# Mutating a helical minibinder against a Gordonia acetyltransferase

The target was an acetyltransferase from Gordonia, possibly a single domain of it. Its site was a set of strands bordered by helices and loops, and the binder was a 63-residue minibinder with two helices.

Target sequence: MIAGVEYAISRSGHPALLRQVTEQLAFAAPRPWIEADNATAISLMASRILIRPHNNPTFPPNVAIQYFDLGRTPPLHLGEVGTARDIATLDTPTILSHSITLAGALSRDEGTYLHHGQQLHIRRSQLSYTTDTGNTYLSILTSTSRAADWQNLNTEFTTIEQLWFDSTITTPLGTTP

Starting binder: MSEKEKEKKKLKKELARLYRKMMLDLVPLYVAYAAAGDKEKAEEAKKEFDEEYEKAEKIIKKL

A model of the two together, with the target as the first chain:
């Protein structure tokens, strides 16, 4: 469940549209992370996809960045949305943490779930903002690895999360120069 | 609540469920399997993603 999208759709009637942000990259992938090719990101309706090479040969750690255009929906208070439900609806989930900051504009949810008998670790950070044109966006960063790999990667994921956050608040996406 | 309003509410819930499946379940899985060279699992995840996306597009046209 993308609780923020469900909330926005129910209140405004706007269908909540996935948007590929144009080629303007707000930050460079930190080494040794690489960018997935553009065709892959386009085919998944993602704005950016980062991959950790040389870590796990069967489940490479990855980060996906996606945007929803929520239309004229008022700015979301993610504490009222219940974003932890996004993880709680996965297979055999365990919720590890949930936090709301920036007066409700930023949420972070972390947990584990099962896929084909493999335990995966997921962290989702969501940022709600309104553009100069009055549209509300929801930017979603999803970090995934095998649970056994997460501790060694946590600092790298956190660095990418900080780059995503800083770039989003400094240069709101959806505006044209 | 009118019949039209009940139908719209059902479609909105379904759209939110489809987006969740696409974004949480299928994107990380496709990305990992494709990068690992596991063509069978990557193609399975991508096929499922495309099916859910097509359903979402049809719902958007009704709303």
């Amino acid at each position: 469940m993308i609780a923020g999208v469900e909330y926005a759709i129910s209140r405004s009637g706007h269908p909540a549209l996935l948007r590929q942000v144009t080629e303007q990259l707000a930050f460079a992938a930190p080494r040794p992370w690489i960018e997935a090719d553009n065709a892959t990101a386009i085919s998944l309706m993602a704005s950016r996809i980062l991959i950790r090479p040389h870590n796990n040969p069967t489940f490479p750690p990855n980060v996906a960045i996606q945007y929803f255009d929520l239309g004229r929906t008022p700015p979301l208070h993610l504490g009222e949305v219940g974003t932890a439900r996004d993880i709680a609806t996965l297979d055999t989930p365990t919720i590890l943490s949930h936090s709301i900051t920036l007066a409700g504009a930023l949420s972070r949810d972390e947990g584990t779930y099962l896929h084909h008998g493999q335990q995966l670790h997921i962290r989702r950070s969501q940022l709600s903002y309104t553009t100069d044109t009055g549209n509300t966006y929801l930017s979603i960063l999803t970090s995934t690895s095998r649970a056994a790999d997460w501790q060694n990667l946590n600092t790298e994921f956190t660095t990418i999360e900080q780059l995503w956050f800083d770039s989003t608040i400094t240069t709101p996406l959806g505006t044209t120069p | 609540m009118s019949e039209k309003e009940k139908e719209k509410k059902k479609l909105k819930k379904e759209l939110a469920r489809l987006y969740r499946k696409m974004m949480l379940d299928l994107v990380p899985l496709y990305v990992a399997y494709a990068a690992a060279g596991d063509k069978e699992k990557a193609e399975e995840a991508k096929k499922e993603f495309d099916e859910e996306y097509e359903k979402a597009e049809k719902i958007i046209k009704k709303l």

No design was made or assayed; all structures and binding effects were predictions. Each round mutated the parent, meaning the best design so far, and only improvements were carried forward.

## The middle and end of helix 1

In round 1, L29V with A32M conferred greatly diminished predicted binding, judged against the starting design. Binder L29 had packed on target F59 and H115, and A32 on target F59. The mutant could not be placed reliably, so its contacts offered no explanation.

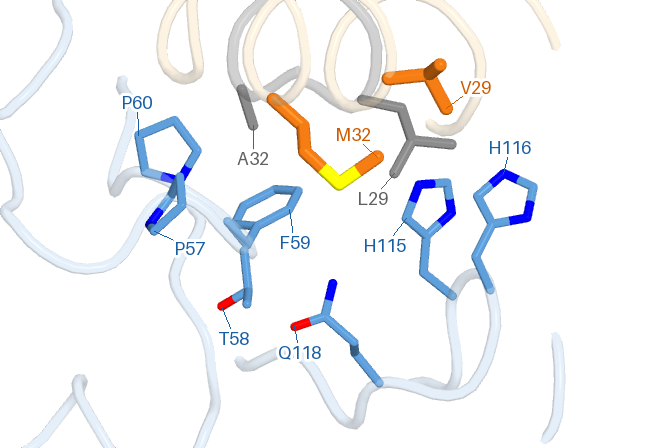
L29V and A32M, with old side chains gray, new ones orange and target residues, including F59 and H115, blue. These views use one predicted model apiece and draw its polar contacts as dashes; the discussion ignores those that don't recur across predictions.

In round 2, M23Q with D25E raised predicted affinity, and both entered the parent. Q23 kept methionine's packing on target Q66 and F68, while E25 settled against target L90, which the shorter aspartate had only grazed. Binder M22 and F49 also gained contact with target M45. Either a better polar match or the longer reach may have helped.

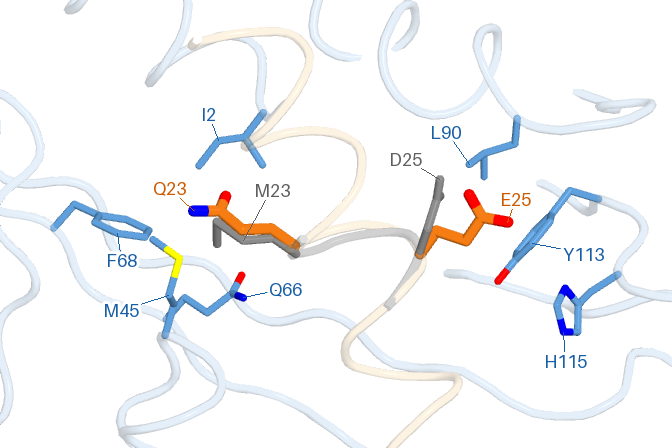
M23Q and D25E near target Q66, F68 and L90.

Following A16D and P28V in round 3, the modeled complex was far less stable. Binder A16 had rested on target E6, while P28 touched target T144 and hydrogen-bonded through its backbone to target N62. No dependable pose emerged; charge repulsion and the loss of proline's shape were both plausible causes.

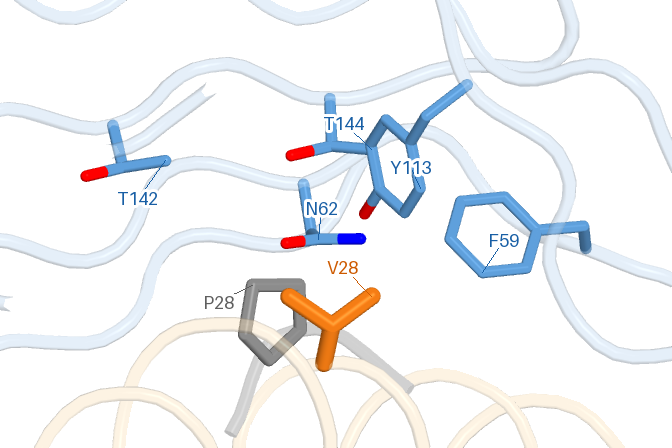
P28V near target N62 and T144.

Round 4 modeled Y33K with K46R, which appeared to leave binding unaffected. K33 traded tyrosine's contacts with target F59 and H115 for a hydrogen bond to the target T58 backbone. R46 stayed on target L44 and added a bond to target S43. Gains and losses may have balanced.

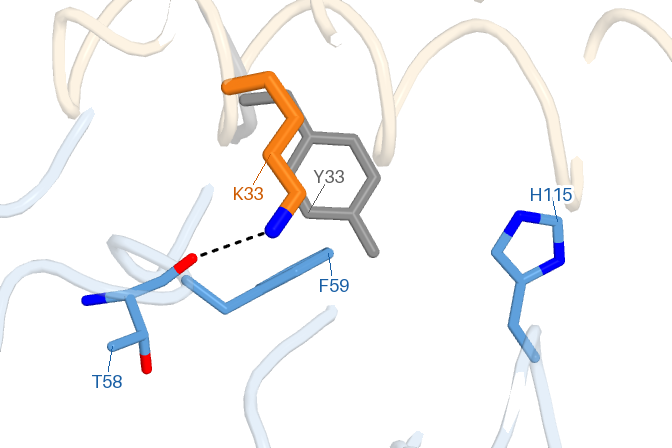
Y33K near target T58, F59 and H115.

Introduced into the parent in round 5, L24M and V31W produced a large loss in predicted binding. L24 had lain against target D86, L90, I122 and R124, and V31 against target I49, I51 and N62. Crowding was possible, but there was no trustworthy pose to show it.

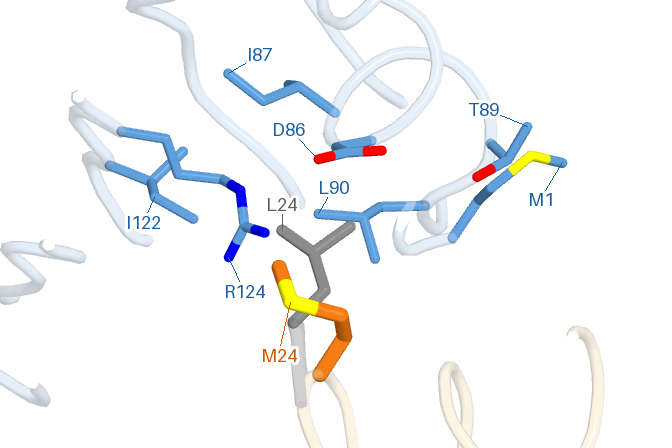
L24M near target D86, L90, I122 and R124.

Judged against the parent, Q23F with V31A in round 6 conferred much weaker computed binding. The binder's position became uncertain. Phenylalanine may have been too bulky beside target Q66 and F68, or alanine too small to cover target I49 and I51.

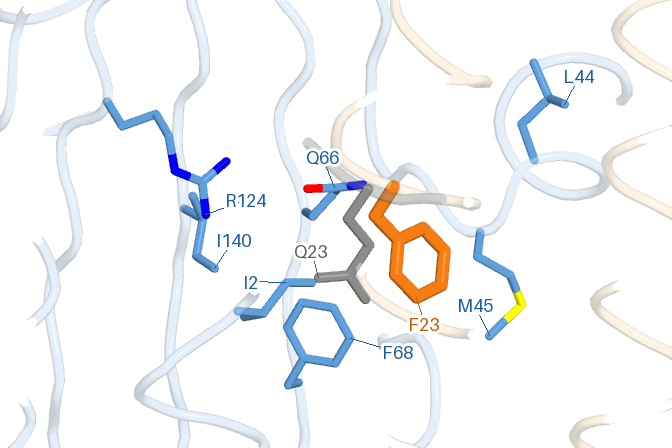
Q23F near target Q66 and F68.

In round 7, A32V with L63M sharply lowered predicted affinity. A32 had touched target F59, and the terminal L63 target P15; the new contacts could not be established. As in round 1, a larger residue at binder position 32 accompanied the loss, suggesting little room there.

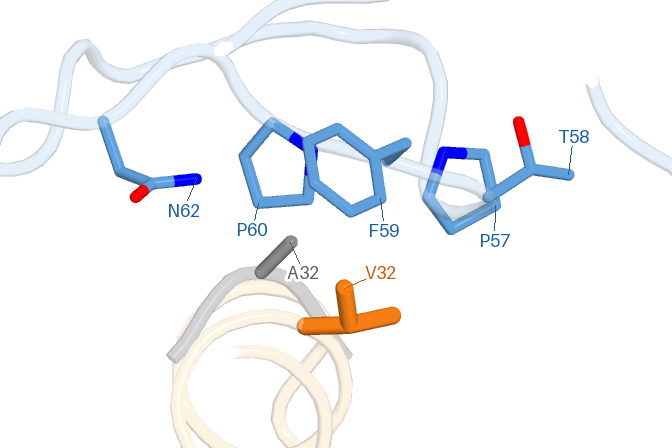
A32V near target F59 and P60.

## Around target R124, L18 and L44

Following R20N and V27T in round 8, the complex was predicted to be more stable, and both were kept. Arginine had packed on target M1 and T89, whereas N20 hydrogen-bonded to target T89, R124 and the D86 backbone. T27 retained valine's contact with target L44 and bonded to its backbone. Short polar side chains seemed to suit these nearby partners, though neither mutation was tried alone.

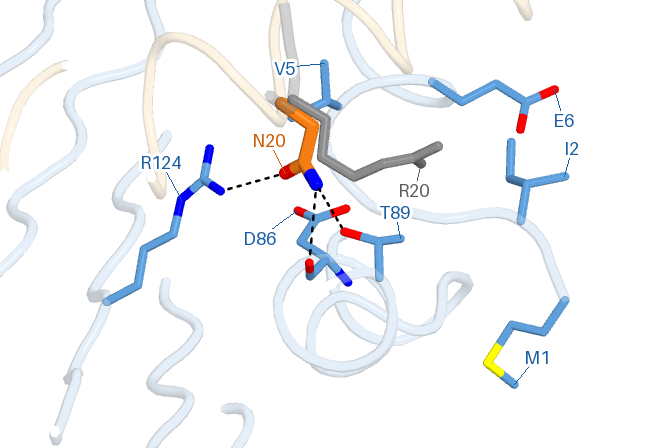
R20N near target D86, T89 and R124.

Round 9 modeled L24N with F49L, which appeared to impair binding severely. N24 bonded to target R124 and the D86 backbone but left target I87 and I122, and binder N20 lost its bond to target R124. L49 only brushed target L44 and M45, where phenylalanine had packed. The new hydrogen bonds apparently could not cover these losses.

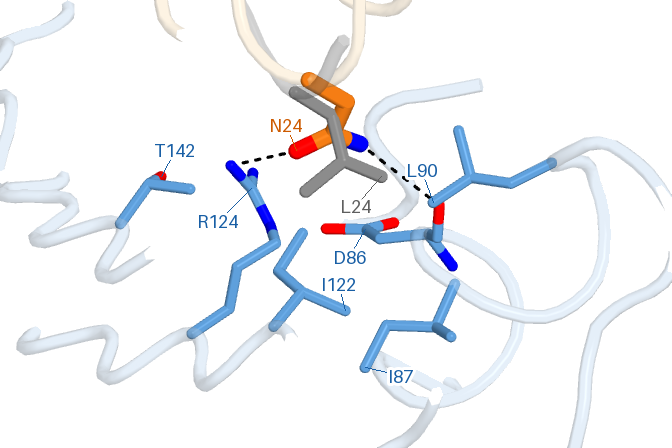
L24N near target D86, L90 and R124.

Introduced in round 10, A16M and Y19W produced no net change in predicted binding. M16 extended alanine's contacts to target I9. W19 stayed on target L18, exchanged target M45 for F68 and bonded to the backbone of target A16. Binder N20 lost its bond to target D86, perhaps offsetting the additions.

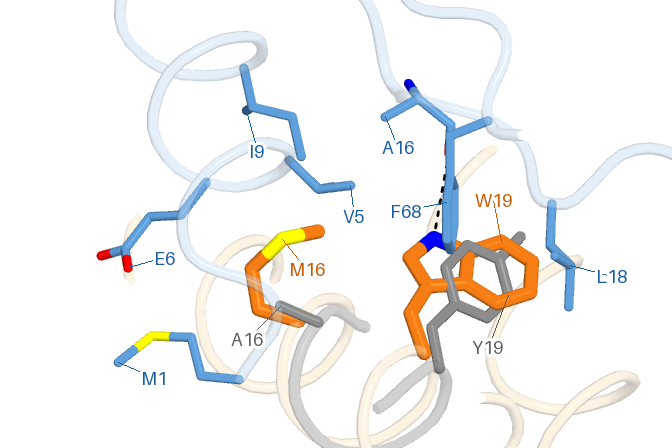
A16M and Y19W near target I9, A16, L18 and F68.

Against the parent, Q23N with L29V in round 11 conferred essentially no change in computed binding. N23 left target F68 but still bonded to target Q66 and R124, and V29 preserved leucine's packing on target F59 and H115. This tolerance of valine made A32M the likelier cause of the loss in round 1.

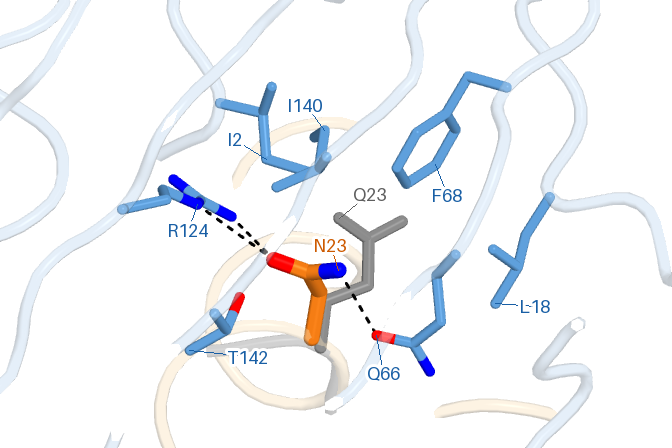
Q23N near target Q66, F68 and R124.

In round 12, V31Y with E44N lowered predicted affinity. Y31 gave up target I51 and N62 and reached toward target A36, A41 and L44, while binder P28 lost target T144. The ring probably did not fit valine's niche. Binder position 44 lost only a glancing contact with target H116.

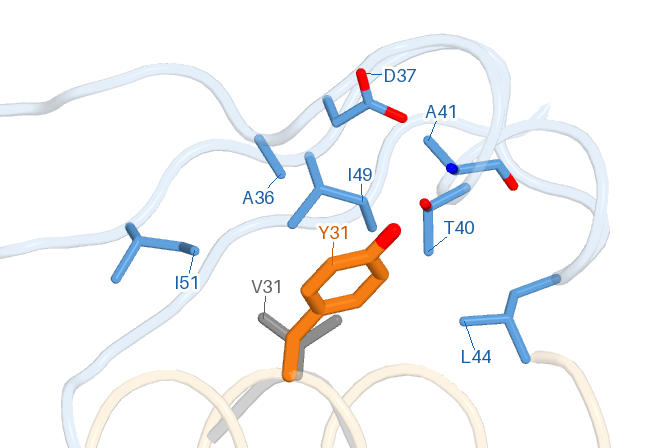
V31Y near target A41, L44, I49 and I51.

Following E44D and F49W in round 13, the modeled complex was about equally stable. D44 made no lasting contact. W49 kept phenylalanine's packing on target L44 and M45 and added target L18, suggesting that either aromatic ring could cover this hydrophobic patch.

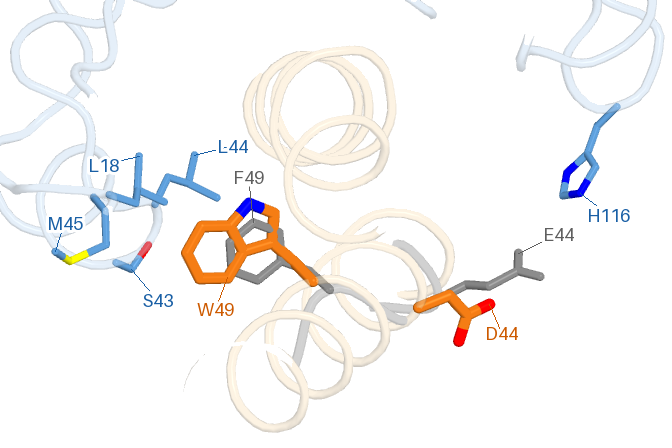
E44D and F49W with target L18, L44, M45 and H116.

Round 14 modeled L15H with L24Y, which appeared to impair binding. H15 remained on target I9. Y24 bonded to target R124 but left target I87 and L90, and binder N20 lost its bonds to target D86 and R124. The large ring may have disturbed that polar network.

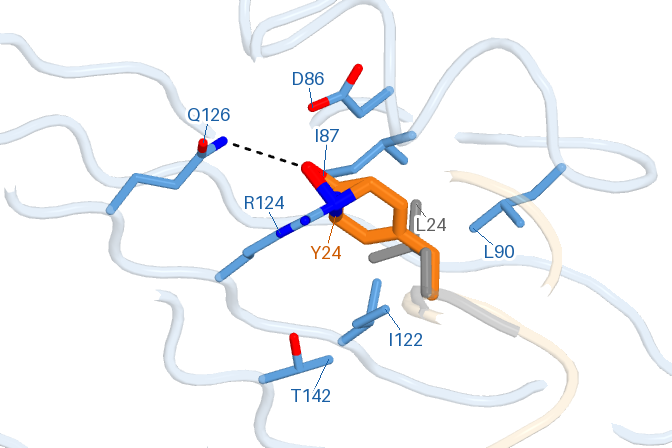
L24Y near target D86, I122 and R124.

Introduced in round 15, K13F and Q23E produced no net change in expected binding. F13 packed on target M1 and E6, where lysine had made little contact. E23 replaced glutamine's hydrogen bond to target R124 with a salt bridge, so a neutral partner for that arginine seemed sufficient.

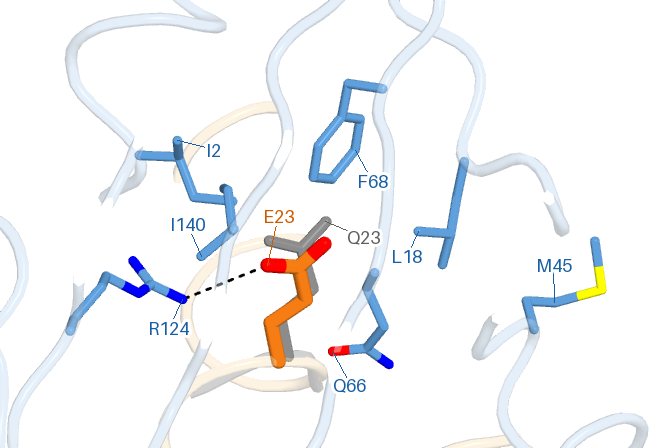
Q23E near target Q66, F68 and R124.

## Helix 1 and the flanking helix 2

Judged against the parent, L24M with I60P in round 16 conferred about the same predicted binding. Flexible M24 reproduced leucine's contacts, and P60 lost only a faint touch on target P15. With methionine tolerated, V31W became the likelier source of the loss in round 5.

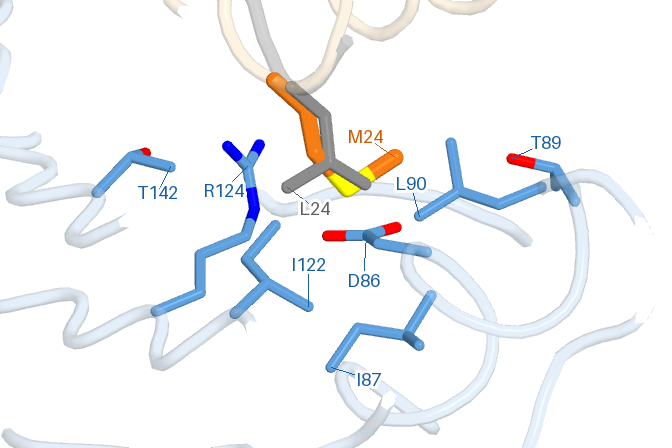
L24M near target I87, L90, I122 and R124.

In round 17, Y19A with F49L lowered computed affinity. A19 lost tyrosine's packing on target L18 and M45, and L49 held target M45 but not L44. Removing both rings probably left hydrophobic surface uncovered, although their shares could not be separated.

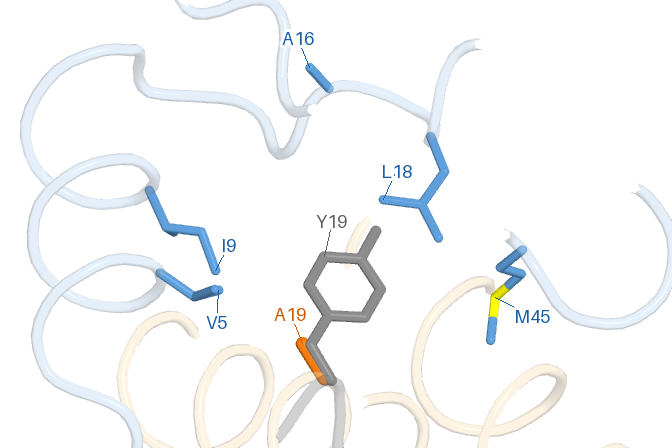
Y19A near target V5, L18 and M45.

Following L24T and E40K in round 18, the modeled complex was more stable, and both joined the parent. T24 touched less of the target than leucine had, but retained target L90 and R124 and hydrogen-bonded to the latter. Binder Y19 and Q23 gained packing on target I2, although N20 lost its bond to target R124. Binder position 40 had no steady contact before or after, so the compact threonine was the more visible, but unproven, explanation.

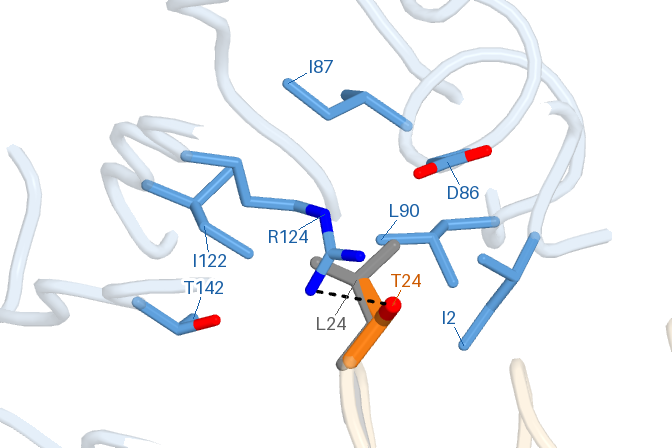
L24T near target I2, L90 and R124.

Round 19 modeled L29F with F49L, which appeared to impair binding greatly. F29 added target L120 to leucine's contacts, but L49 scarcely reached target L44. Binder T27 and Y33 lost their bonds to target Q66 and H115, respectively. Every pair containing F49L had fared worse, which implicated it without isolating it.

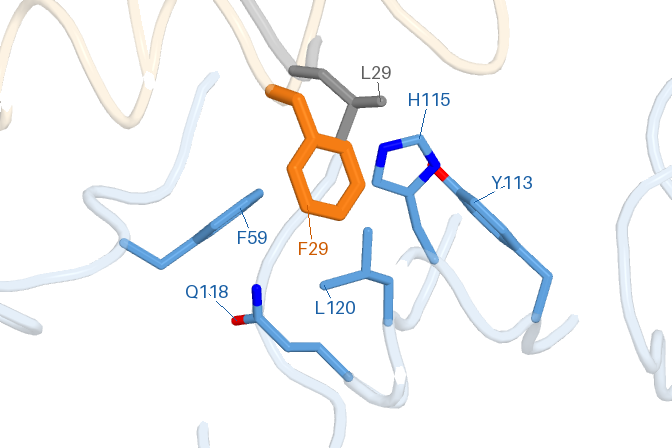
L29F near target F59, H115 and L120.

## The whole interface

The best design came from round 18 and carried R20N, M23Q, L24T, D25E, V27T and E40K. It was predicted to bind far better than the start, with a confidently modeled interface.

Final binder: MSEKEKEKKKLKKELARLYNKMQTELTPLYVAYAAAGDKKKAEEAKKEFDEEYEKAEKIIKKL

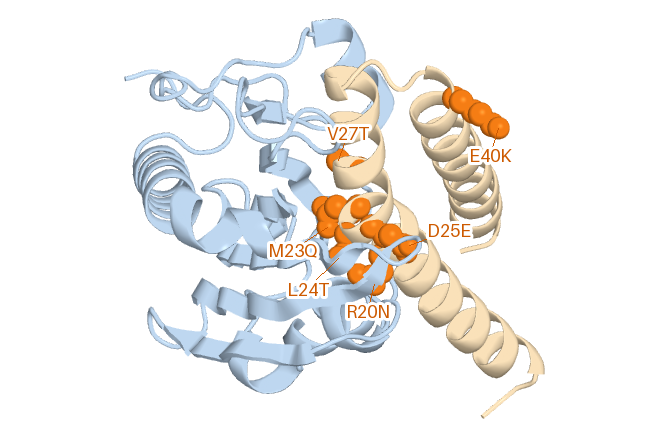
The final complex, with the target pale blue, the binder pale orange and side chains that differ from the start as orange spheres.

The predictions favored a polar center on helix 1. In the final model, binder N20 hydrogen-bonded to target T89 and the D86 backbone, Q23 and T24 to target R124, and T27 to target Q66, while E25 lay on target L90. Binder position 23 also accepted asparagine or glutamate. Position 24 did best in a design with threonine and accommodated leucine or methionine, whereas designs with asparagine or tyrosine lost ground despite bonding to the same arginine.

Around that center, the models favored aromatic rings at binder positions 19 and 49, against target L18 and L44. They also favored a close fit near the end of helix 1: proline at 28, leucine or valine at 29, valine at 31 against target I49 and I51, and alanine at 32 against target F59. As far as paired mutations could show, the changes to avoid were enlarging binder A32, resizing V31, removing the rings at 19 and 49, and combining an acid at 16 with the loss of P28.